User: The target is the large ribosomal RNA subunit accumulation protein YceD, from unclassified Betaproteobacteria. How does this 72-residue minibinder sit on it?

Target: MRAQGARGAPCDRRRWRRERAAAAEPSHCFSEGNDDIIRCFMSHQPVIDGFEFATAGATQEGTLPLSSFPRLQDLLVSDAGDVRYAVHGVRDERGRSSLELRVRATLQLRCQRCLAPLPYEVSEQALLVLAGSQAEIDAEPLDVESPDRVVAAKDMDLRALVEDELILALPYAPRHDGCEARPEGSDRGASSPFAGLRGMMQRKH

Starting design: NKRFFEIFLKFFRKFMKKKGFSPEDTERAKQLFKRFIRRILRRVKVSEDDDEGDDELKALIRFVFRIIIRII

A model of the two together, with the target as the first chain:
Amino acid sequence: MRAQGARGAPCDRRRWRRERAAAAEPSHCFSEGNDDIIRCFMSHQPVIDGFEFATAGATQEGTLPLSSFPRLQDLLVSDAGDVRYAVHGVRDERGRSSLELRVRATLQLRCQRCLAPLPYEVSEQALLVLAGSQAEIDAEPLDVESPDRVVAAKDMDLRALVEDELILALPYAPRHDGCEARPEGSDRGASSPFAGLRGMMQRKH
Amino acid sequence: NKRFFEIFLKFFRKFMKKKGFSPEDTERAKQLFKRFIRRILRRVKVSEDDDEGDDELKALIRFVFRIIIRII
Repeated sequence: MRAQGARGAPCDRRRWRRERAAAAEPSHCFSEGNDDIIRCFMSHQPVIDGFEFATAGATQEGTLPLSSFPRLQDLLVSDAGDVRYAVHGVRDERGRSSLELRVRATLQLRCQRCLAPLPYEVSEQALLVLAGSQAEIDAEPLDVESPDRVVAAKDMDLRALVEDELILALPYAPRHDGCEARPEGSDRGASSPFAGLRGMMQRKH
Repeated sequence: NKRFFEIFLKFFRKFMKKKGFSPEDTERAKQLFKRFIRRILRRVKVSEDDDEGDDELKALIRFVFRIIIRII
């Protein structure tokens, strides 16, 4: 054992820091120790330095409340739940610094046919090839085969990238398979439990 | 499909100009719009041989306009 300086604290303190703090330190200050922790309470802001993150091959994961995505709210029957994301620094097929972004969520959309809630699963993966400037992107031909480009910044907002992916994943016509219009007066006959249980619901086909 | 790409960009540009958005907001919205159209056209290209012509195109156009509203 050789823990000397304060920054080189004993292995149990170093282990605690690794188990508690991922690559980016949260700014939420309060901890188990009497409010003395000062890396405290600033929530994990999902912000990265784009080129540095990509060059390092870094990884960052997190969850964000679905309610924190304002451009989705009018489509959601409920904003309960979380969006999970992971971003990895990678290189594309041409060796360019890039971000691989994965987004997973269940969106409670409204079925266009029966107006009931429709759980819609999002599981998307995007490759975002970083550019040093907008001019670099503007110089590229407009081609459906070209990669998605984003301008790198020292403070790229991952929440915004995640929101973009959720928007891009939206279905154009959200509808249950085999759905029919919901009966008025939703008494006991509104839906048949046997039809769902038997798997041979005549109206679902 | 370079033709759909150019058509949608033309309409997007006219729409943003008419609304008077700032240059910074316009540039971000344009980048996201390009990503959106490129992603959709990859899907259309993949299913081009599937006899989905007219109905798929109508759905694509409606979807694009719905997304334009959200980008803004």

Model: All structures and binding effects here are computed predictions, not laboratory measurements. The binder's second helix lays Arg35, Arg38, Arg39 and Arg42 along the target's Asp143–Asp148 loop and nearby Glu165 and Leu168. Its first helix touches target Leu142, while its third rests Phe63 on target Leu170, Pro171 and Tyr172.

User: In the first trial, would p.Lys2Leu + p.Arg35His + p.Arg38Tyr hurt binding?

Model: Yes, it's predicted to hurt badly. Binder Lys2 only grazes the target, but Arg35 forms salt bridges with target Asp148 and Glu165, and Arg38 hydrogen-bonds to target Asp143's backbone. The variant has no reliable placement, plausibly because histidine and tyrosine lack arginine's dependable positive charge.

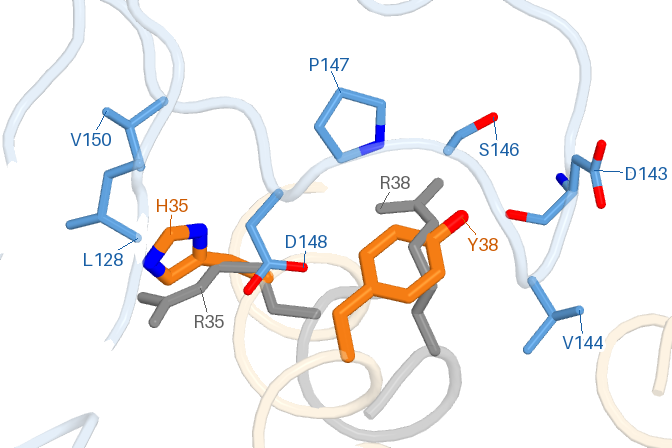
Substitutions p.Arg35His + p.Arg38Tyr overlaid on the earlier pose near target Asp143 and Asp148, with old side chains gray, new ones orange and target residues blue. Dashes in these pictures mark polar contacts in a single prediction; the description keeps to bonds found in a majority of the models.

User: If p.Arg38Leu + p.Arg42His + p.Arg43Tyr were the only difference, would binding stay the same?

Model: No, predicted binding falls sharply, and the pose becomes uncertain. Binder Arg43 has no lasting contact, but Arg38 and Arg42 hydrogen-bond to the target loop's backbone. Leucine's side chain cannot do that, and histidine may not reach.

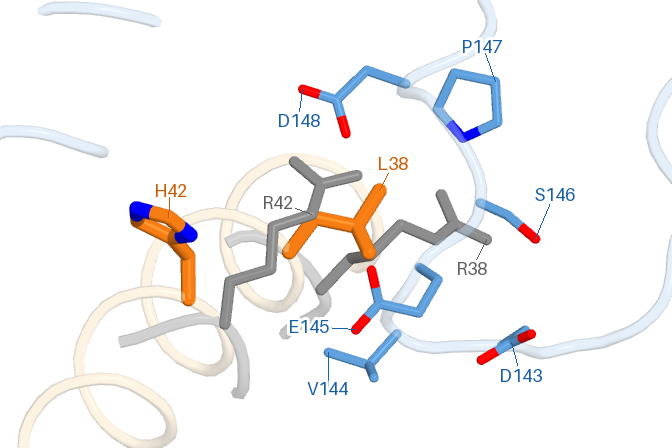
Substitutions p.Arg38Leu + p.Arg42His overlaid on the earlier pose near target Asp143, Val144 and Ser146.

User: Does p.Lys30Arg + p.Arg35Ile + p.Ile67Val weaken or strengthen the grip?

Model: It weakens the predicted grip. Binder Arg30 gains a salt bridge to target Asp138, and Val67 keeps isoleucine's contact with target Ile167. However, binder Ile35 merely touches target Asp148, and the lost charge pairing may outweigh the gain. The starting design stays.

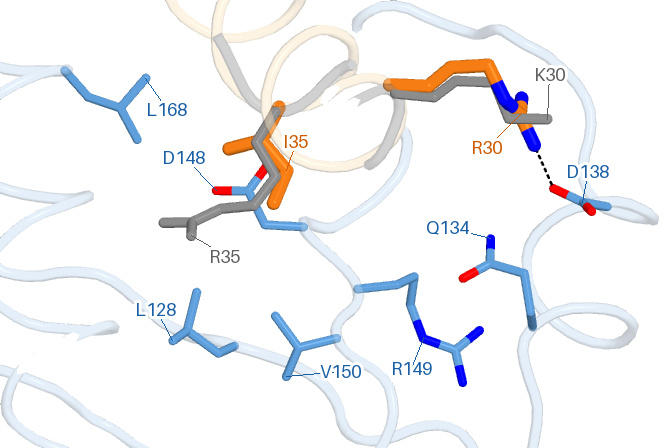
Substitutions p.Arg35Ile + p.Lys30Arg near target Asp138, Asp148 and Leu168.

User: Would p.Arg28Gln + p.Arg42Gln + p.Phe63Tyr hurt?

Model: Yes, it's expected to, leaving no convincing pose. Binder Arg28 has no stable partner. Shortening Arg42 may break its backbone hydrogen bonds, while Tyr63 adds a polar hydroxyl where phenylalanine meets target Leu170–Tyr172. Their effects can't be separated.

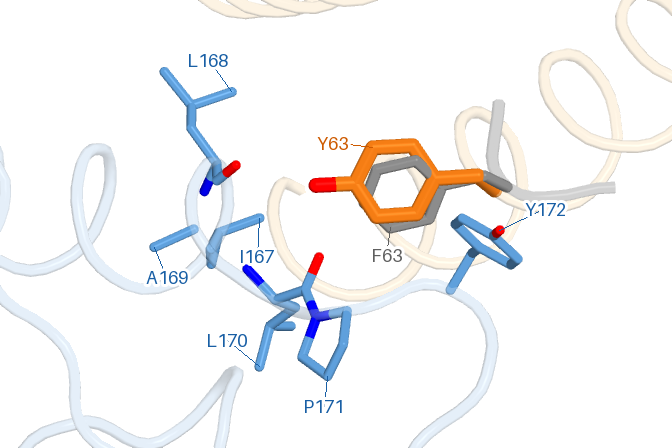
Substitution p.Phe63Tyr overlaid on the earlier pose near target Leu170, Pro171 and Tyr172.

User: With p.Arg28Glu + p.Leu41Val + p.Ile67Tyr, would binding hold steady?

Model: No, modelled binding drops steeply, with no settled placement. On the binder, Glu28 reverses a charge facing an acidic region, Val41 shortens a side chain touching target Val144, and Tyr67 may crowd target Ile167. Any could contribute.

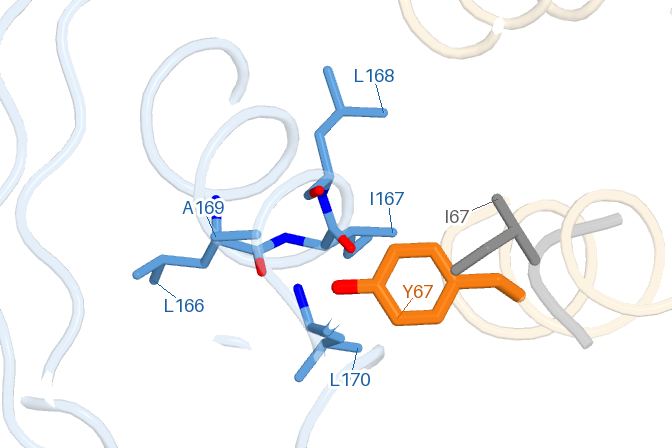
Substitution p.Ile67Tyr overlaid on the earlier pose near target Ile167 and Leu170.

User: Does p.Phe5Leu + p.Gln31Leu + p.Leu32Tyr loosen or tighten the hold?

Model: It loosens the computed hold, and the pose is unreliable. Originally, binder Phe5 touches target Leu142, Gln31 hydrogen-bonds to target Gln134, and Leu32 rests on target Asp164. Leu31 cannot make that bond, and Tyr32 may be too bulky.

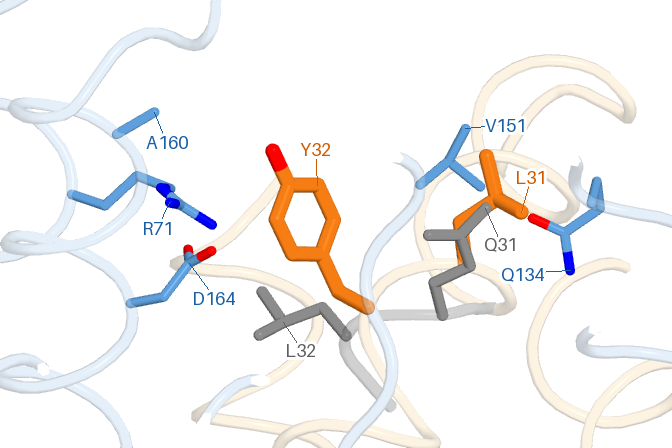
Substitutions p.Gln31Leu + p.Leu32Tyr overlaid on the earlier pose near target Gln134 and Asp164.

User: Would p.Gln31Asp + p.Leu32Asp + p.Arg35Lys harm binding?

Model: Yes, severe harm is predicted, and no trustworthy pose emerges. Binder Lys35 stays positive, but the new aspartates in helix two bring negative charge toward target Asp164 and its acidic neighbours, suggesting repulsion. The starting design remains the best design so far.

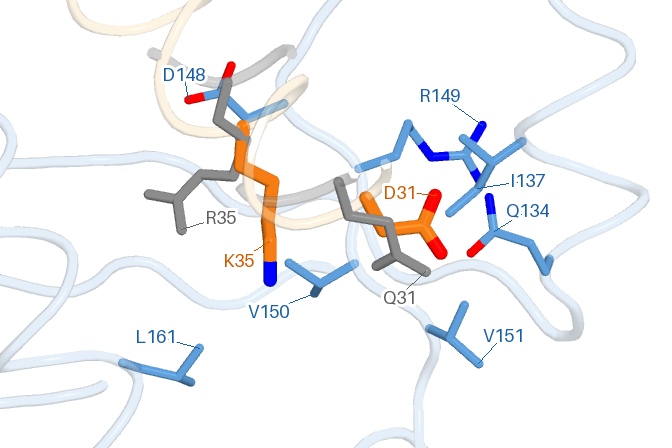
Substitutions p.Arg35Lys + p.Gln31Asp overlaid on the earlier pose near target Gln134 and Asp148.

User: Would p.Asp54Gln + p.Asp55Glu + p.Phe65Met leave binding unchanged?

Model: No, predicted binding increases, making this the best design so far. These third-helix positions hold no lasting target contact before or after, so direct contacts don't explain it. The binder shifts, bringing its Phe36 against target Ile167 and its Ile67 against target Leu75, while its Arg70 loses a salt bridge to target Asp74.

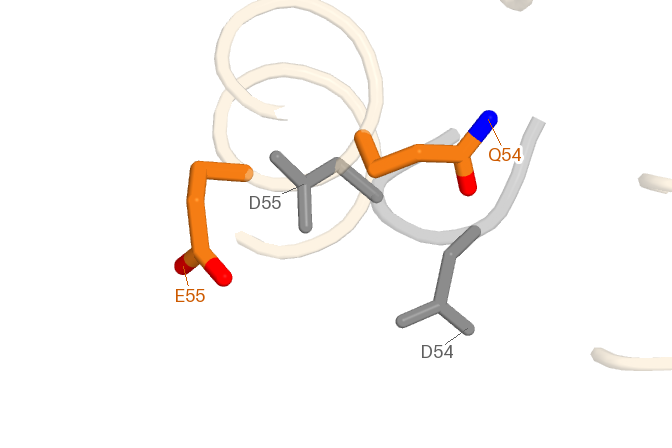
Substitutions p.Asp55Glu + p.Asp54Gln, with no target residue close enough to draw.

User: On that new design, does p.Arg62Ile weaken or strengthen the grip?

Model: It strengthens the predicted grip and is kept. In the binder's third helix, Arg62 has no steady partner, whereas Ile62 nestles against target Phe194. The pose also moves, but this lone substitution suggests that a nonpolar side chain suits the aromatic ring better than a charged one.

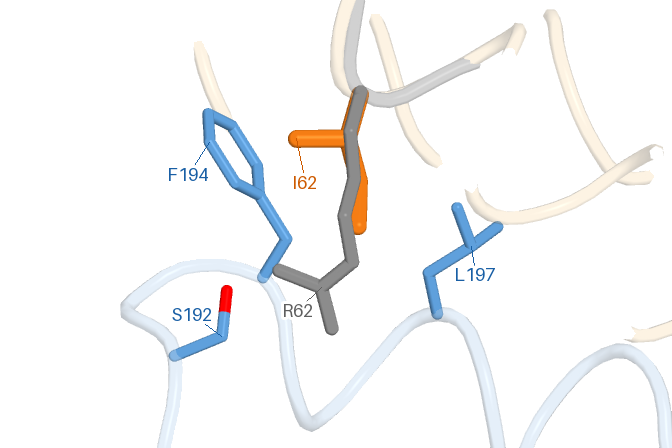
Substitution p.Arg62Ile near target Phe194 and Leu197, with the old binder overlaid on the new pose.

User: Would p.Lys2Gln + p.Ile40Val + p.Arg43Glu hurt?

Model: Yes, it's predicted to hurt greatly. Binder Gln2 gains backbone hydrogen bonds to target Leu142 and Val144, Glu43 pairs with target Arg198, and position 40 stays out of contact. But the binder shifts, pulling its Phe36 off target Ile167 and its Leu60 off target Tyr172. The polar gains apparently don't repay the lost packing.

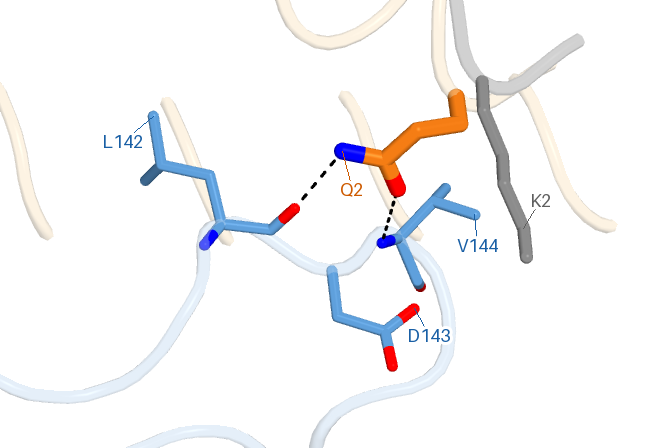
Substitution p.Lys2Gln near target Leu142 and Val144, with the old binder overlaid on the new pose.

User: With p.Phe8Glu + p.Phe36Lys + p.Lys58Arg, would binding remain the same?

Model: No, it's expected to decrease. Binder Phe8 and Lys58 both lean on target Leu197 and Met201, contacts their replacements lose. Binder Lys36 hydrogen-bonds to the backbone of target Leu168 and Leu170 but leaves target Ile167. Putting charges in place of nonpolar rings is the likely cost.

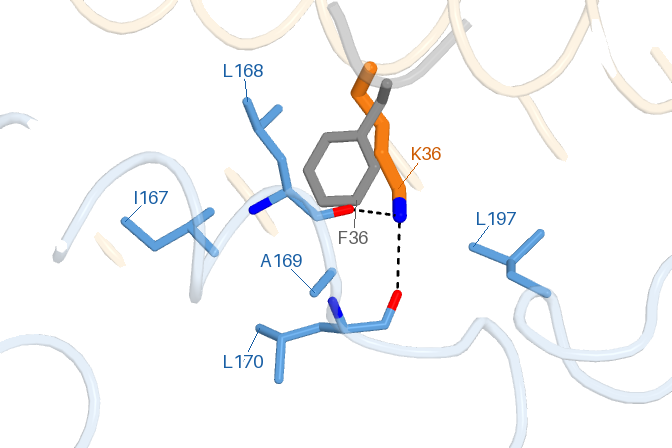
Substitution p.Phe36Lys near target Ile167, Leu168 and Leu170.

User: Does p.Phe4Tyr + p.Arg38Lys + p.Lys58Arg loosen or tighten the hold?

Model: It tightens the modelled hold, giving the best design so far. Binder Tyr4 settles onto target Met201, which phenylalanine only brushes. Binder Lys38 keeps the salt bridge to target Asp148 and trades a backbone hydrogen bond from target Asp143 to Pro147. Binder Arg58 retains lysine's packing, so it needn't be the previous trial's culprit. No substitution earns sole credit.

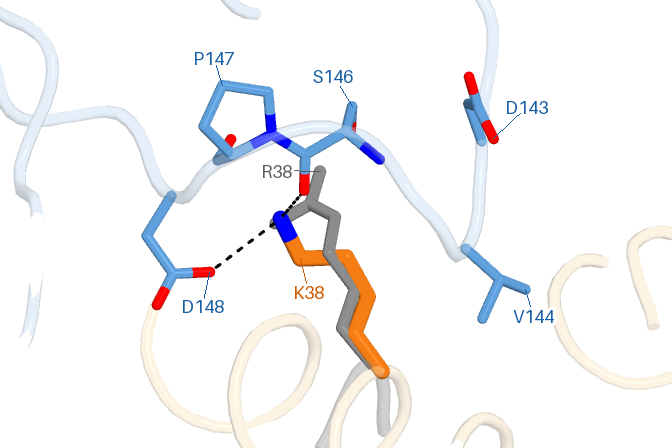
Substitution p.Arg38Lys near target Ser146, Pro147 and Asp148.

User: Would p.Asn1Val + p.Arg39Phe + p.Arg66His harm that design's binding?

Model: Yes, a large loss is predicted, with no dependable pose. The binder's terminal Asn1 hardly touches the target, but its Arg39 pairs with target Glu165 and its Arg66 lies against target Phe194. Phenylalanine cannot replace that salt bridge, a plausible cause.

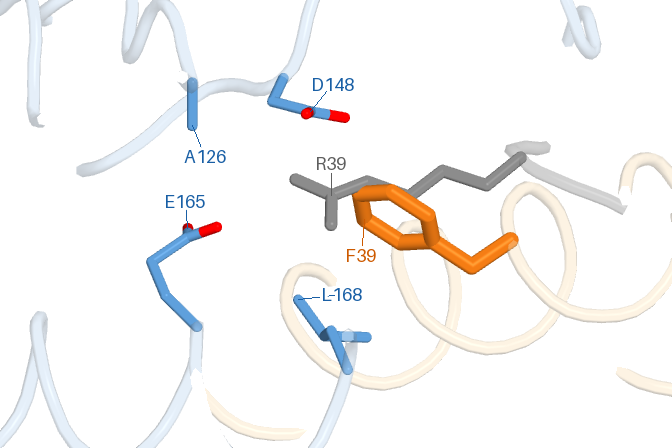
Substitution p.Arg39Phe near target Glu165 and Leu168.

User: If p.Phe5Leu were the only difference from the best design so far, would binding stay the same?

Model: Yes, predicted binding is about the same, so phenylalanine stays. Binder Leu5 loses target Asp143 but still touches target Leu142 and Val144, suggesting that nonpolar contact suffices without a ring. Its earlier appearance in a weaker-scoring combination therefore probably reflects its companions.

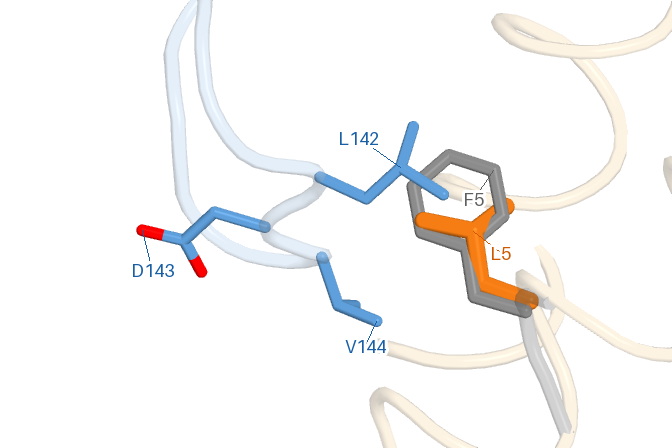
Substitution p.Phe5Leu near target Leu142, Asp143 and Val144.

User: Does p.Glu6Met + p.Phe11Glu + p.Gln54Tyr weaken or strengthen the grip?

Model: It greatly weakens the predicted grip. Binder Met6 still touches target Leu142, and Tyr54 loses only glancing contacts. Binder Glu11, however, gives up phenylalanine's packing against target Phe194, Leu197 and Met200, and neighbouring first-helix contacts go too. A charge probably suits this oily surface poorly.

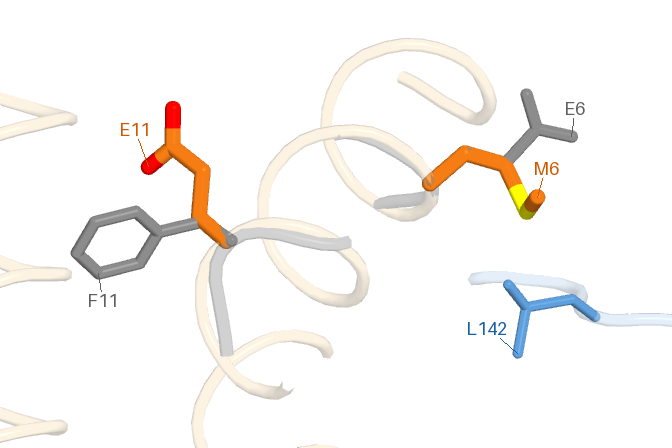
Substitutions p.Phe11Glu + p.Glu6Met with target Leu142, the old binder overlaid on the new pose.

User: Would p.Tyr4Leu + p.Glu48Gly + p.Phe63Trp hurt?

Model: Yes, it's expected to hurt, so it isn't kept. Binder Trp63 retains the contacts with target Leu170–Tyr172, and loop residue Gly48 loses only a faint touch. But binder Leu4 leaves target Met201, and the shifted binder loses packing at its Ile7 and Phe8, which may explain the decline.

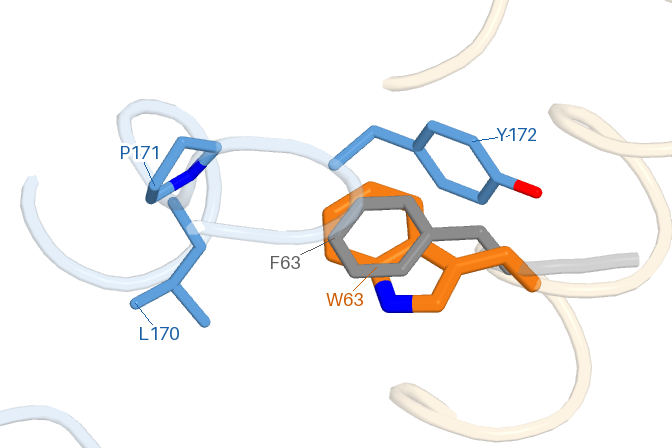
Substitution p.Phe63Trp near target Leu170, Pro171 and Tyr172.

User: Which design is best overall?

Model: The one carrying p.Phe4Tyr + p.Arg38Lys + p.Asp54Gln + p.Asp55Glu + p.Lys58Arg + p.Arg62Ile + p.Phe65Met. It is predicted to bind far better than the start, with a confidently modelled interface.

Final design: NKRYFEIFLKFFRKFMKKKGFSPEDTERAKQLFKRFIKRILRRVKVSEDDDEGQEELRALIIFVMRIIIRII

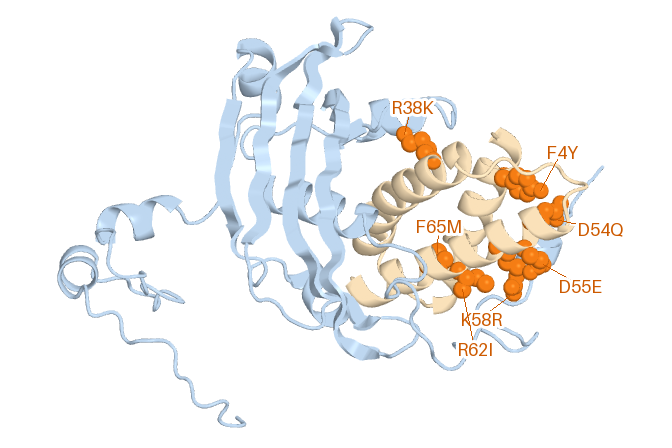
The final complex, with the target pale blue, the binder pale orange and side chains that differ from the start as orange spheres.

User: What does this target want from a binder?

Model: The predictions favor long, positive side chains at binder positions 35, 38, 39 and 42, reaching target Asp148, Glu165 and the Val144–Pro147 backbone. They also favor broad nonpolar packing: binder Tyr4, Ile7, Phe8, Phe11 and Ile62 across target Phe194, Leu197, Met200 and Met201; binder Phe36 on target Ile167 and Leu168; and binder Phe63 on target Leu170–Tyr172. Binder position 5 accepts phenylalanine or leucine.

They disfavor stripping those positive charges, adding acids at binder positions 31 and 32, charging positions 8, 11 or 36, and trading packing for polar contacts. Most of these lessons come from combined substitutions, so individual contributions remain inferences.